# Editing a minibinder against an RNA-binding protein

The target is an RNA-binding protein. Its site combines a helix and loops from the early part of the chain with a loop and helix near the C-terminus. The binder has 68 residues and forms two helices.

Target sequence: MLWYIVDGWNIINKVLPLKTSLSPPQELISYIRRNRLTGSRNNKVTVVFDGKEWKDIYEREFEIIFTGEISADEVIKRKVEKYKYKKQIVVISDDRQIIEFIKREGATSQKIEEFVRKKKKNKKRNIFEKEIDEALQNQITEELKKIWLNE

Starting binder: PSAEERAEARSLYYQLLDLVFANYNEFAREIKEKYGADSAEAKRRLEKLERKMEALKAEIIAGIDANQ

Predicted structure:
């Protein structure tokens, strides 16, 4: 079991489709899930966002934290310090100070580019996973267009 | 249903939720482009769209919760 701890705004700001979304935090959460960027369903995922809580976020399986006045860096450092099994922790960040702290604690850090690149590998591994195919996705889109945009 | 069957159902519900958000975002963008983002017509249509999205989101979330 691995525990992924993700610096949310750090990723959003470096991945153009996420940055331009109407709800960047929700889009990031969905992006991580649909691309299996954290591997097995048994792995723990925590996504940490600096600042005020965003509305309209739903997630039952990831831990989502909005830090308010405390920095995301501080929350991430505390979580790593408190957890006994440092070797299970993978922190996703490009922040140099975070990376150095994580290494000193004995945990693993991973750069954002490496993390998002995993989607190609994980697509190959998930050939047995049930997915809504493209034809059905298009049908759903057309039905929503009719229902939501027409009176 | 087995634990595996419930997990598969949750996975499909999450995929549906992703589609709902993707369509909401695209339709909201189209409304703003057509009527002007700050116009009263755009605001009225966006409020209506948001209510419809929230209703469907709630049903999907209920499906996820029923399959815990």

Every structure and every effect on binding described here is computed rather than measured. Each candidate is made from the current lead, the best design so far, and is compared with it. Edits always refer to the binder.

## Polar contacts and packing along both helices

Q: On helix 1, Q15 hydrogen-bonds to the backbone of target K130 and I132 and rests against E131 and I132. On helix 2, I61 lies against target Y58. What do Q15M and I61Y do together?

A: The pair is predicted to weaken binding and is dropped. The candidate has no reliable modelled placement, so its contacts are unknown. Methionine cannot reproduce glutamine's hydrogen bonds, and tyrosine may crowd its neighbors, so either edit could be responsible.

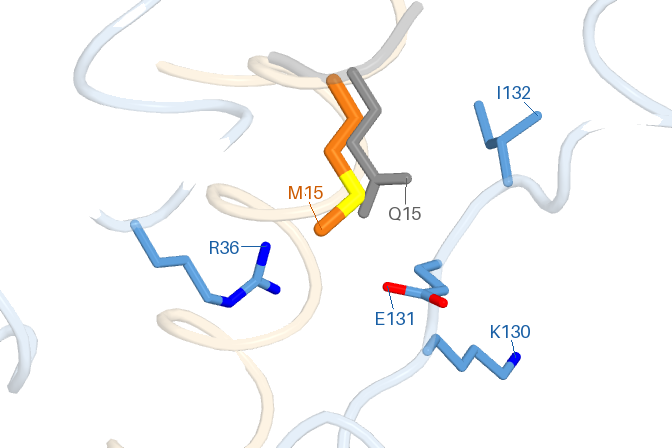
Q15M is shown near target K130, E131 and I132, with the old side chain gray, the new one orange and target residues blue. Dashes in these pictures mark polar contacts in a single prediction; the text counts only contacts that most of the models share.

Q: D18 on helix 1 hydrogen-bonds to target S30, while K52 on helix 2 bonds to the backbone of target I147 and leans on W148. How does D18N with K52F fare?

A: The calculation disfavors it, and the start remains the lead. How this candidate sits on the target is uncertain. Removing the charge at 18 or putting a rigid ring at 52 might be costly, but the effects cannot be separated.

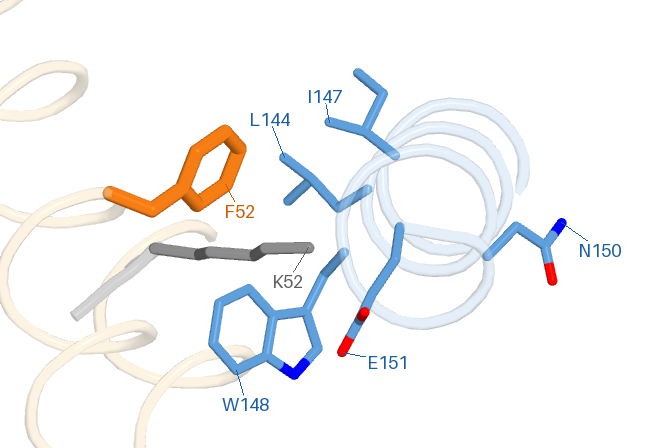
K52F is shown with target L144, I147, W148, N150 and E151.

Q: The ring of F21, on helix 1, sits against target Q26. What follows from F21N?

A: Predicted binding is about the same, and the edit is not kept. The smaller N21 only grazes target Q26, while binder R45 gains a salt bridge to target E151 and binder I64 meets target Y58. These gains may offset the lost packing.

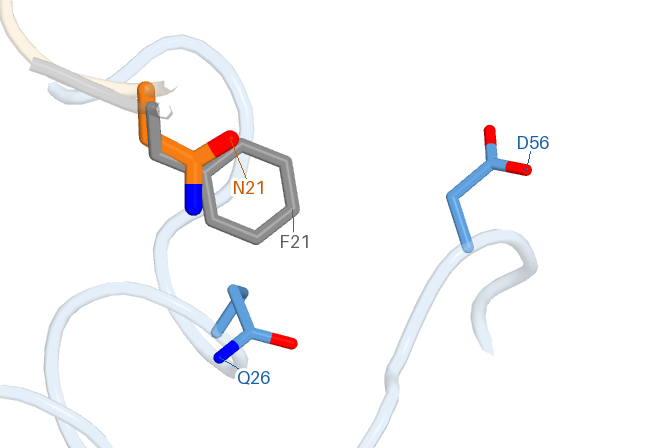
F21N is shown beside target Q26 and D56.

Q: L12 on helix 1 touches target K130. D65, late in helix 2, hydrogen-bonds to target Y58 and forms a salt bridge with R60. What about L12I with D65E?

A: The calculation has no real preference, so the lead stands. Both new side chains keep their predecessors' contacts, which suggests that preserving hydrophobic character at 12 and negative charge at 65 leaves some freedom in shape.

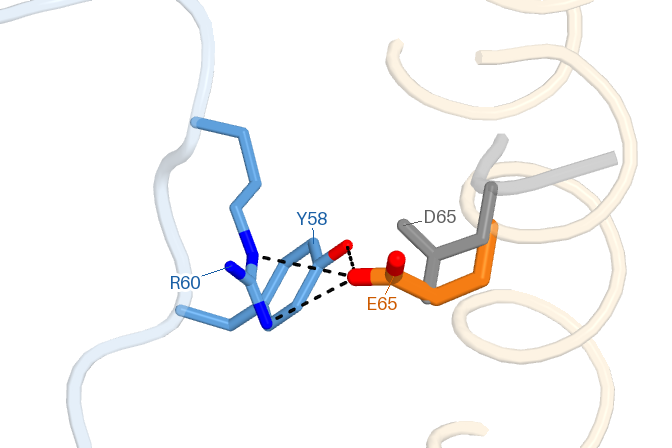
D65E is shown with target Y58 and R60.

Q: L17 on helix 1 scarcely reaches target Y58, and K52 holds target I147 and W148. What is the effect of L17I with K52L?

A: Predicted binding holds level, and neither edit is retained. I17 now packs against target Y58. L52 stays on target W148 but has no side-chain donor for the I147 backbone, so a small gain may cancel a small loss.

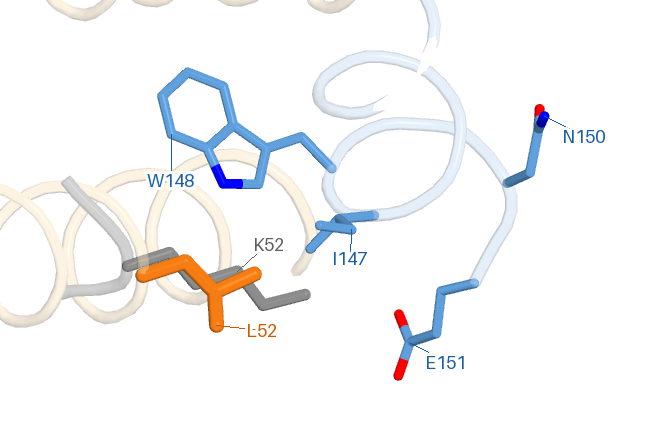
K52L is shown among target I147, W148, N150 and E151.

Q: K52N changes the same lysine beside target I147 and W148, and A58N changes a helix 2 residue with no lasting target contact. How does this pair compare?

A: It is neither favored nor disfavored, and the lead is unchanged. N52 keeps the contact with target W148 without the backbone bond, and N58 finds no steady partner. Binder K48 gains a bond to the backbone of target N150, perhaps compensating.

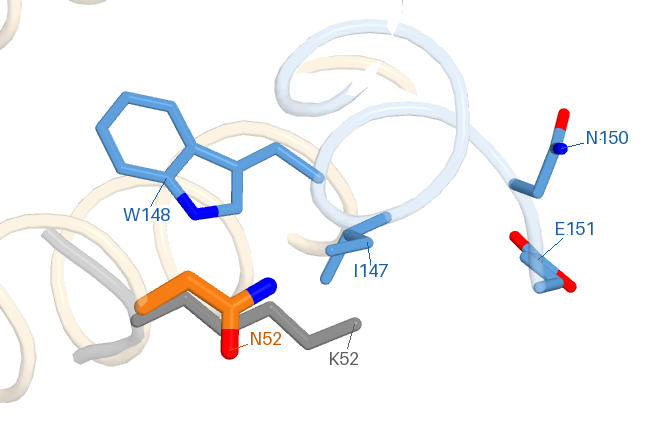
K52N is shown with target I147, W148, N150 and E151.

Q: I31 on helix 1 touches target L149, and K57 on helix 2 hydrogen-bonds to the backbone of target D56. What happens with I31V and K57R?

A: Computed binding hardly moves, and both edits are set aside. The shorter V31 loses its contact, while R57 rests on target D56 without the backbone bond. Keeping a positive charge near that aspartate may be why arginine is tolerated.

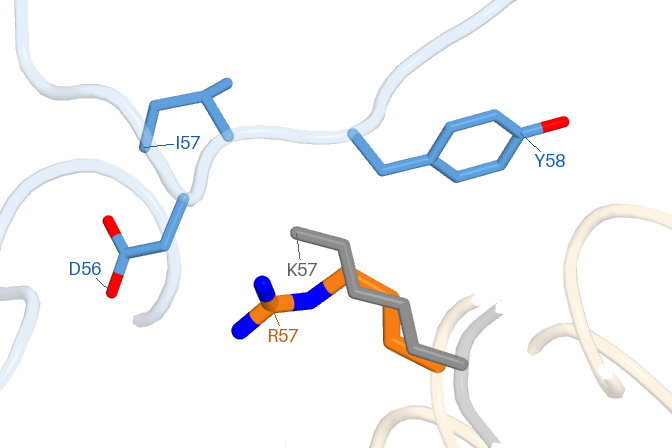
K57R is shown beside target D56, I57 and Y58.

## Around the target loop from D56 to E61

Q: R10 on helix 1 forms a salt bridge with target E61. What does R10H do alone?

A: It is predicted to strengthen binding, and this candidate becomes the current lead. H10 hydrogen-bonds to target E61 and packs against both E61 and R41. A compact, mostly neutral ring plausibly suits a spot beside a positive arginine, although contacts also shift elsewhere, with binder F21 moving from target Q26 to D56.

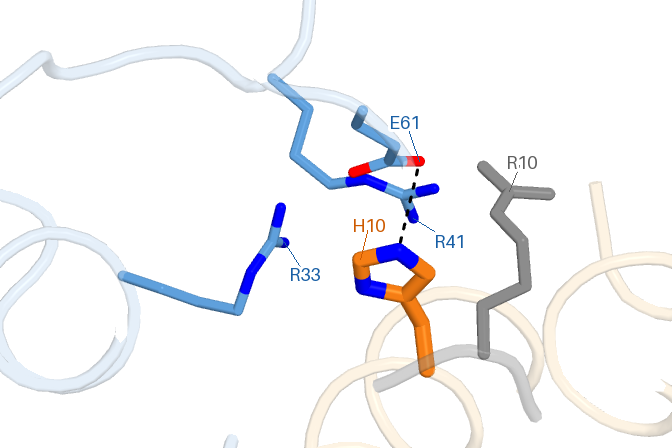
R10H is shown with target R33, R41 and E61.

Q: F21 now lies against target D56 and Y58, and M53 on helix 2 against target W148. What comes of F21H with M53Y?

A: The calculation favors the pair, and both edits join H10 in the lead. H21 packs against target Q26 and Y58, Y53 against target D56 and W148, and each hydrogen-bonds to D56. Polar rings probably help by preserving packing while giving that acidic residue partners. Neither edit can take the credit alone.

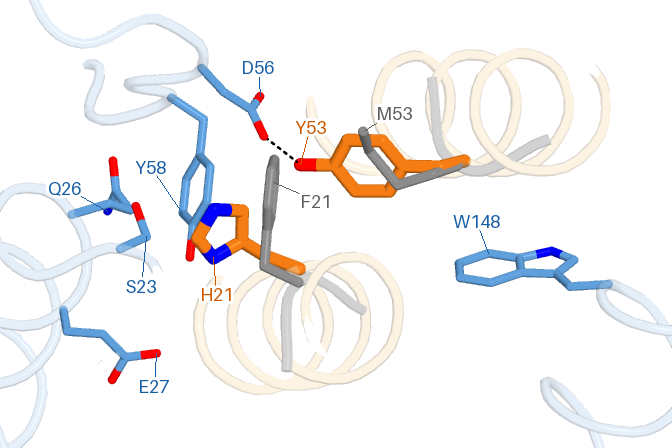
F21H and M53Y are shown with target Q26, D56, Y58 and W148.

Q: E8 on helix 1 rests on target K130, and Y53 spans target D56 and W148. How do E8I and Y53H fare?

A: They are predicted to weaken binding and are discarded. I8 merely brushes target F128. H53 keeps target W148 but loses D56, and binder H21 loses its bond to that aspartate too. Histidine may be too short to sustain the network, though E8I could contribute.

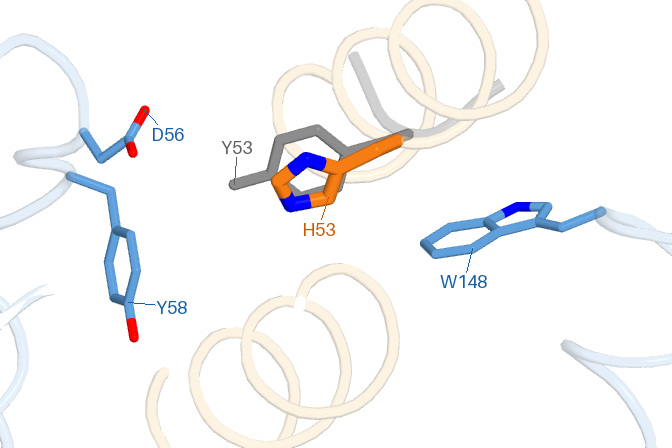
Y53H is shown near target D56, Y58 and W148.

Q: In the current lead, L17 packs against target Y58. What does L17I do by itself?

A: It makes no appreciable difference to predicted binding, so leucine stays. I17 also packs against target Y58, suggesting that either branched hydrocarbon can cover this part of the ring.

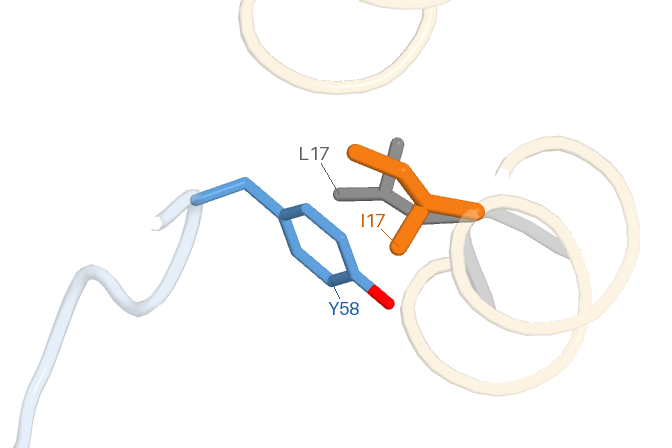
L17I is shown against target Y58.

## The ends of the interface and the target's C-terminal helix

Q: H10 touches target R41 and hydrogen-bonds to E61. Farther along helix 1, N23 bonds to target T141 and packs against T141 and L144. What results from H10F with N23E?

A: This candidate is disfavored by the calculation and goes no further. F10 lies against target R41 and E61, and E23 against target T141 and L144, but neither keeps its hydrogen bond. Phenylalanine lacks a polar group and glutamate may be too long, so either loss could explain the result.

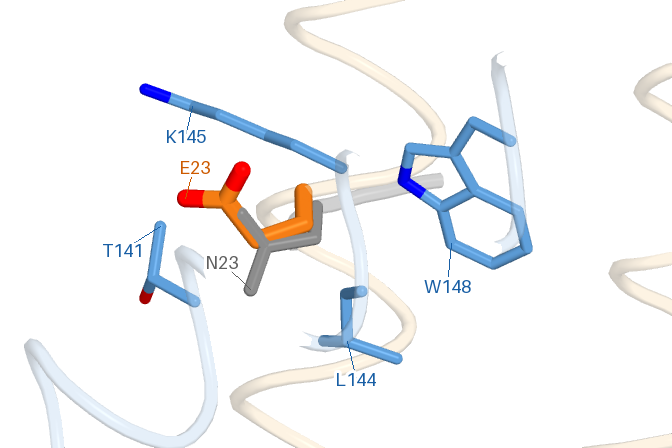
N23E is shown with target T141, L144, K145 and W148.

Q: E4, early in helix 1, only skims target F128, and Q68, in the binder's tail, hardly meets target E61. What about E4L with Q68N?

A: Predicted binding is essentially unchanged, and the lead stays. L4 settles onto target F128, while N68 makes only glancing contact with target R41 and E61. Binder E8 loses target K130 and binder R44 loses its salt bridge to target E151, possibly offsetting the new packing.

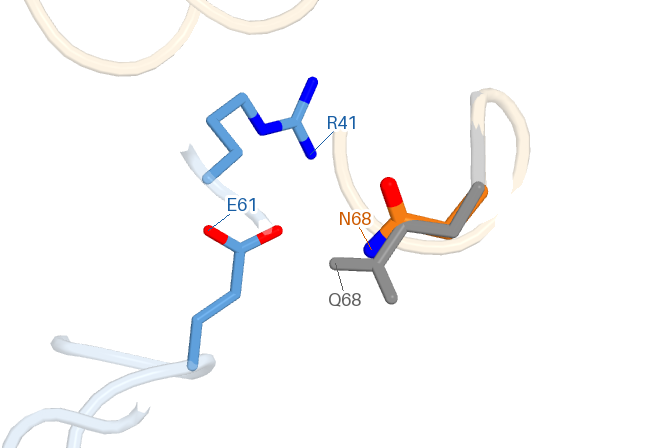
Q68N is shown near target R41 and E61.

Q: H10 engages target R41 and E61, and K52 engages target I147 and W148. What happens when H10R restores the arginine alongside K52N?

A: The calculation rates this candidate about level with the lead, which keeps H10 and K52. R10 regains the salt bridge to target E61, and N52 retains only its packing on target W148. Histidine's earlier advantage may therefore depend on the surrounding sequence, though the contacts do not clearly explain why.

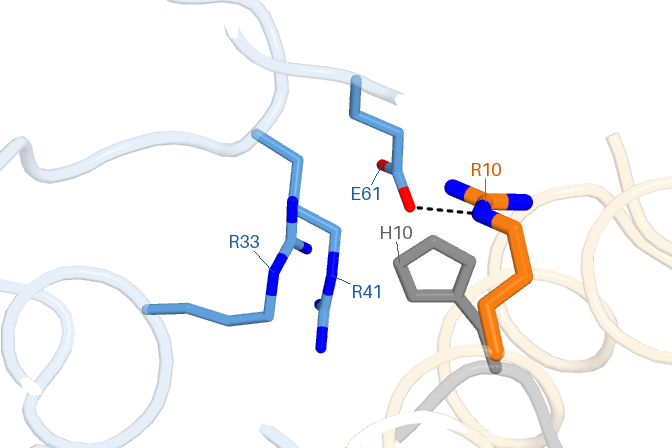
H10R is shown with target R33, R41 and E61.

Q: N23 bonds to target T141 and touches L144, while L56 on helix 2 rests against target W148. What do N23D and L56T do?

A: Together they are predicted to strengthen binding, and both enter the lead. D23 keeps asparagine's contacts, including the bond to target T141 that the longer glutamate lacks. T56 still packs against target W148 and adds a hydrogen bond to it. That bond is a plausible source of the gain, but the new charge at 23 may also matter.

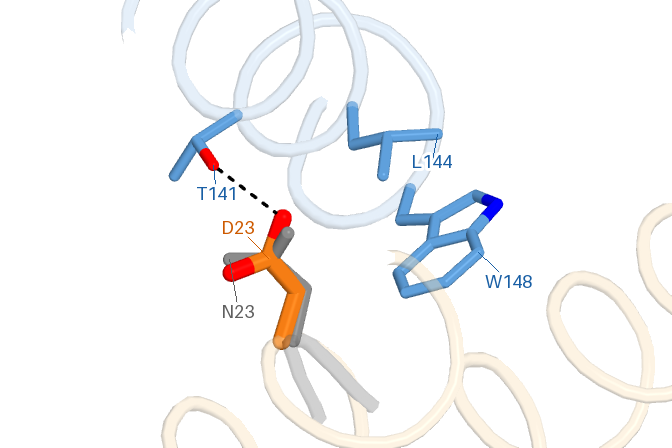
N23D is shown beside target T141, L144 and W148.

## Facing target W148 and D56

Q: V20 on helix 1 and K52 both touch target W148, and the lysine also bonds to the target I147 backbone. How does V20T with K52D compare?

A: The calculation disfavors it, so neither edit is kept. Both new residues still touch target W148, but D52 loses the backbone bond. A hydroxyl at 20 may be costly to bury, or an acid at 52 may sit poorly near the target's backbone carbonyls and E151.

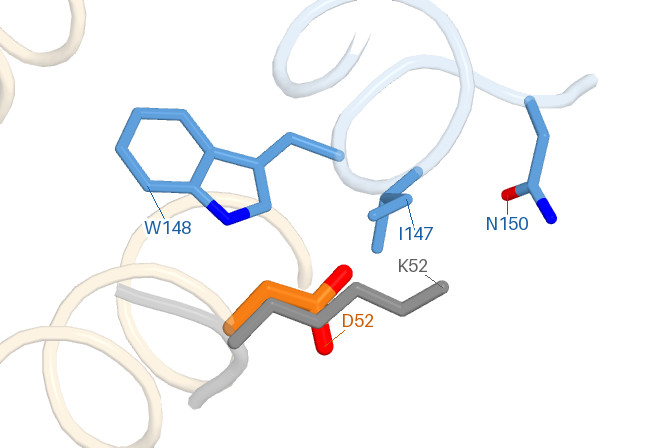
K52D is shown with target I147, W148 and N150.

Q: In the current lead, K57 forms a salt bridge with target D56. What is the effect of K57E?

A: It is predicted to weaken binding greatly and is rejected. E57 only brushes target Y58, and binder Y53 also loses its bond and packing with target D56. The reversed charge probably repels the aspartate and disrupts its other contacts, which fits the earlier tolerance of arginine here.

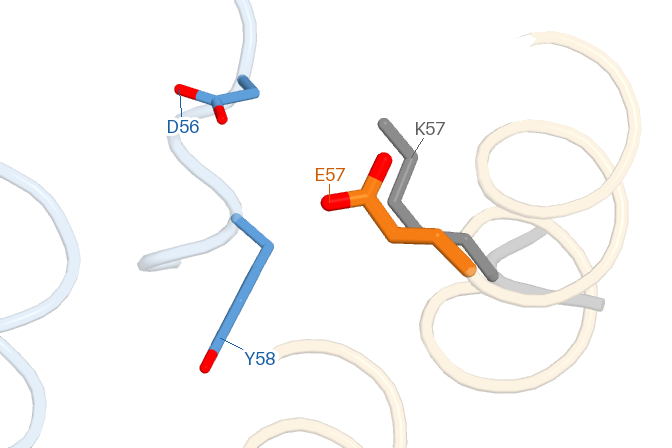
K57E is shown near target D56 and Y58.

Q: K52 still bonds to the backbone of target I147 and lies along W148. What does K52R bring?

A: Computed binding stays much the same, and lysine remains. R52 packs against target W148 and hydrogen-bonds to the backbone of W148 and N150 instead of I147. These bonds may largely replace bonds to water, leaving little net benefit.

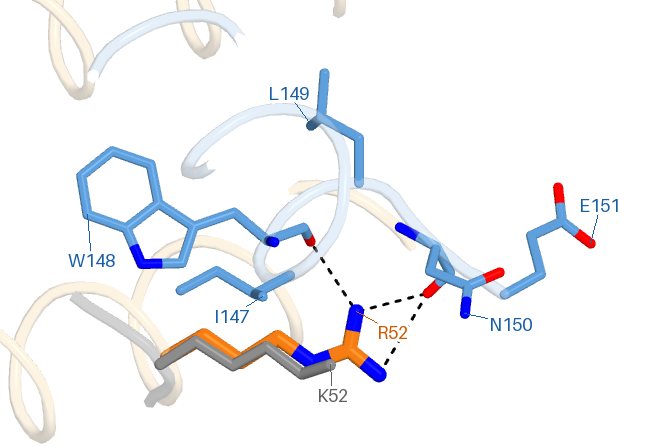
K52R is shown among target I147, W148, L149, N150 and E151.

## The whole interface

The best design carries R10H, F21H, N23D, M53Y and L56T. The calculation strongly favors it over the start, and its interface is predicted with confidence.

Final binder: PSAEERAEAHSLYYQLLDLVHADYNEFAREIKEKYGADSAEAKRRLEKLERKYEATKAEIIAGIDANQ

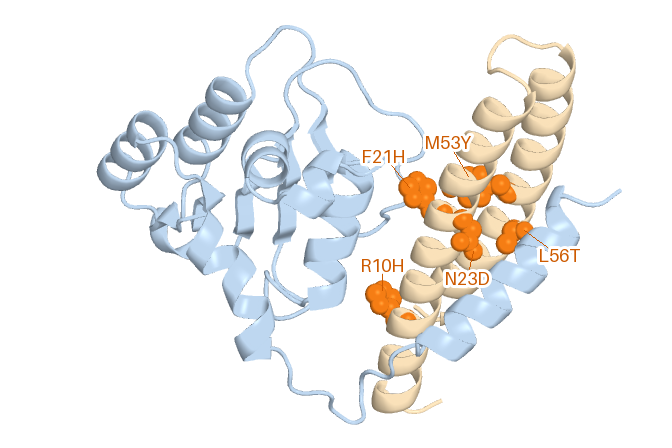
The final complex is shown with the target pale blue, the binder pale orange and the side chains that differ from the start as orange spheres.

The predictions favor a binder that surrounds target D56 with a positive charge at 57 and hydrogen-bonding rings at 21 and 53, here histidine and tyrosine. Around target W148, they favor packing from binder V20, F27, L49 and Y53, with a threonine at 56 and an aspartate at 23 that bonds to target T141. Position 10 appears to suit a side chain that can bond to target E61. Binder Q15 and D18 are reasonable to preserve, although each is altered only within a pair.

Binder positions 12, 17 and 65 accept conservative edits, and 52 accepts leucine, asparagine or arginine with little predicted change. The clearest thing to avoid is negative charge at 57. Paired edits also warn, less firmly, against shortening Y53, losing the hydrogen bonds at 10 and 23, making 20 polar, enlarging 61, or placing aspartate or phenylalanine at 52.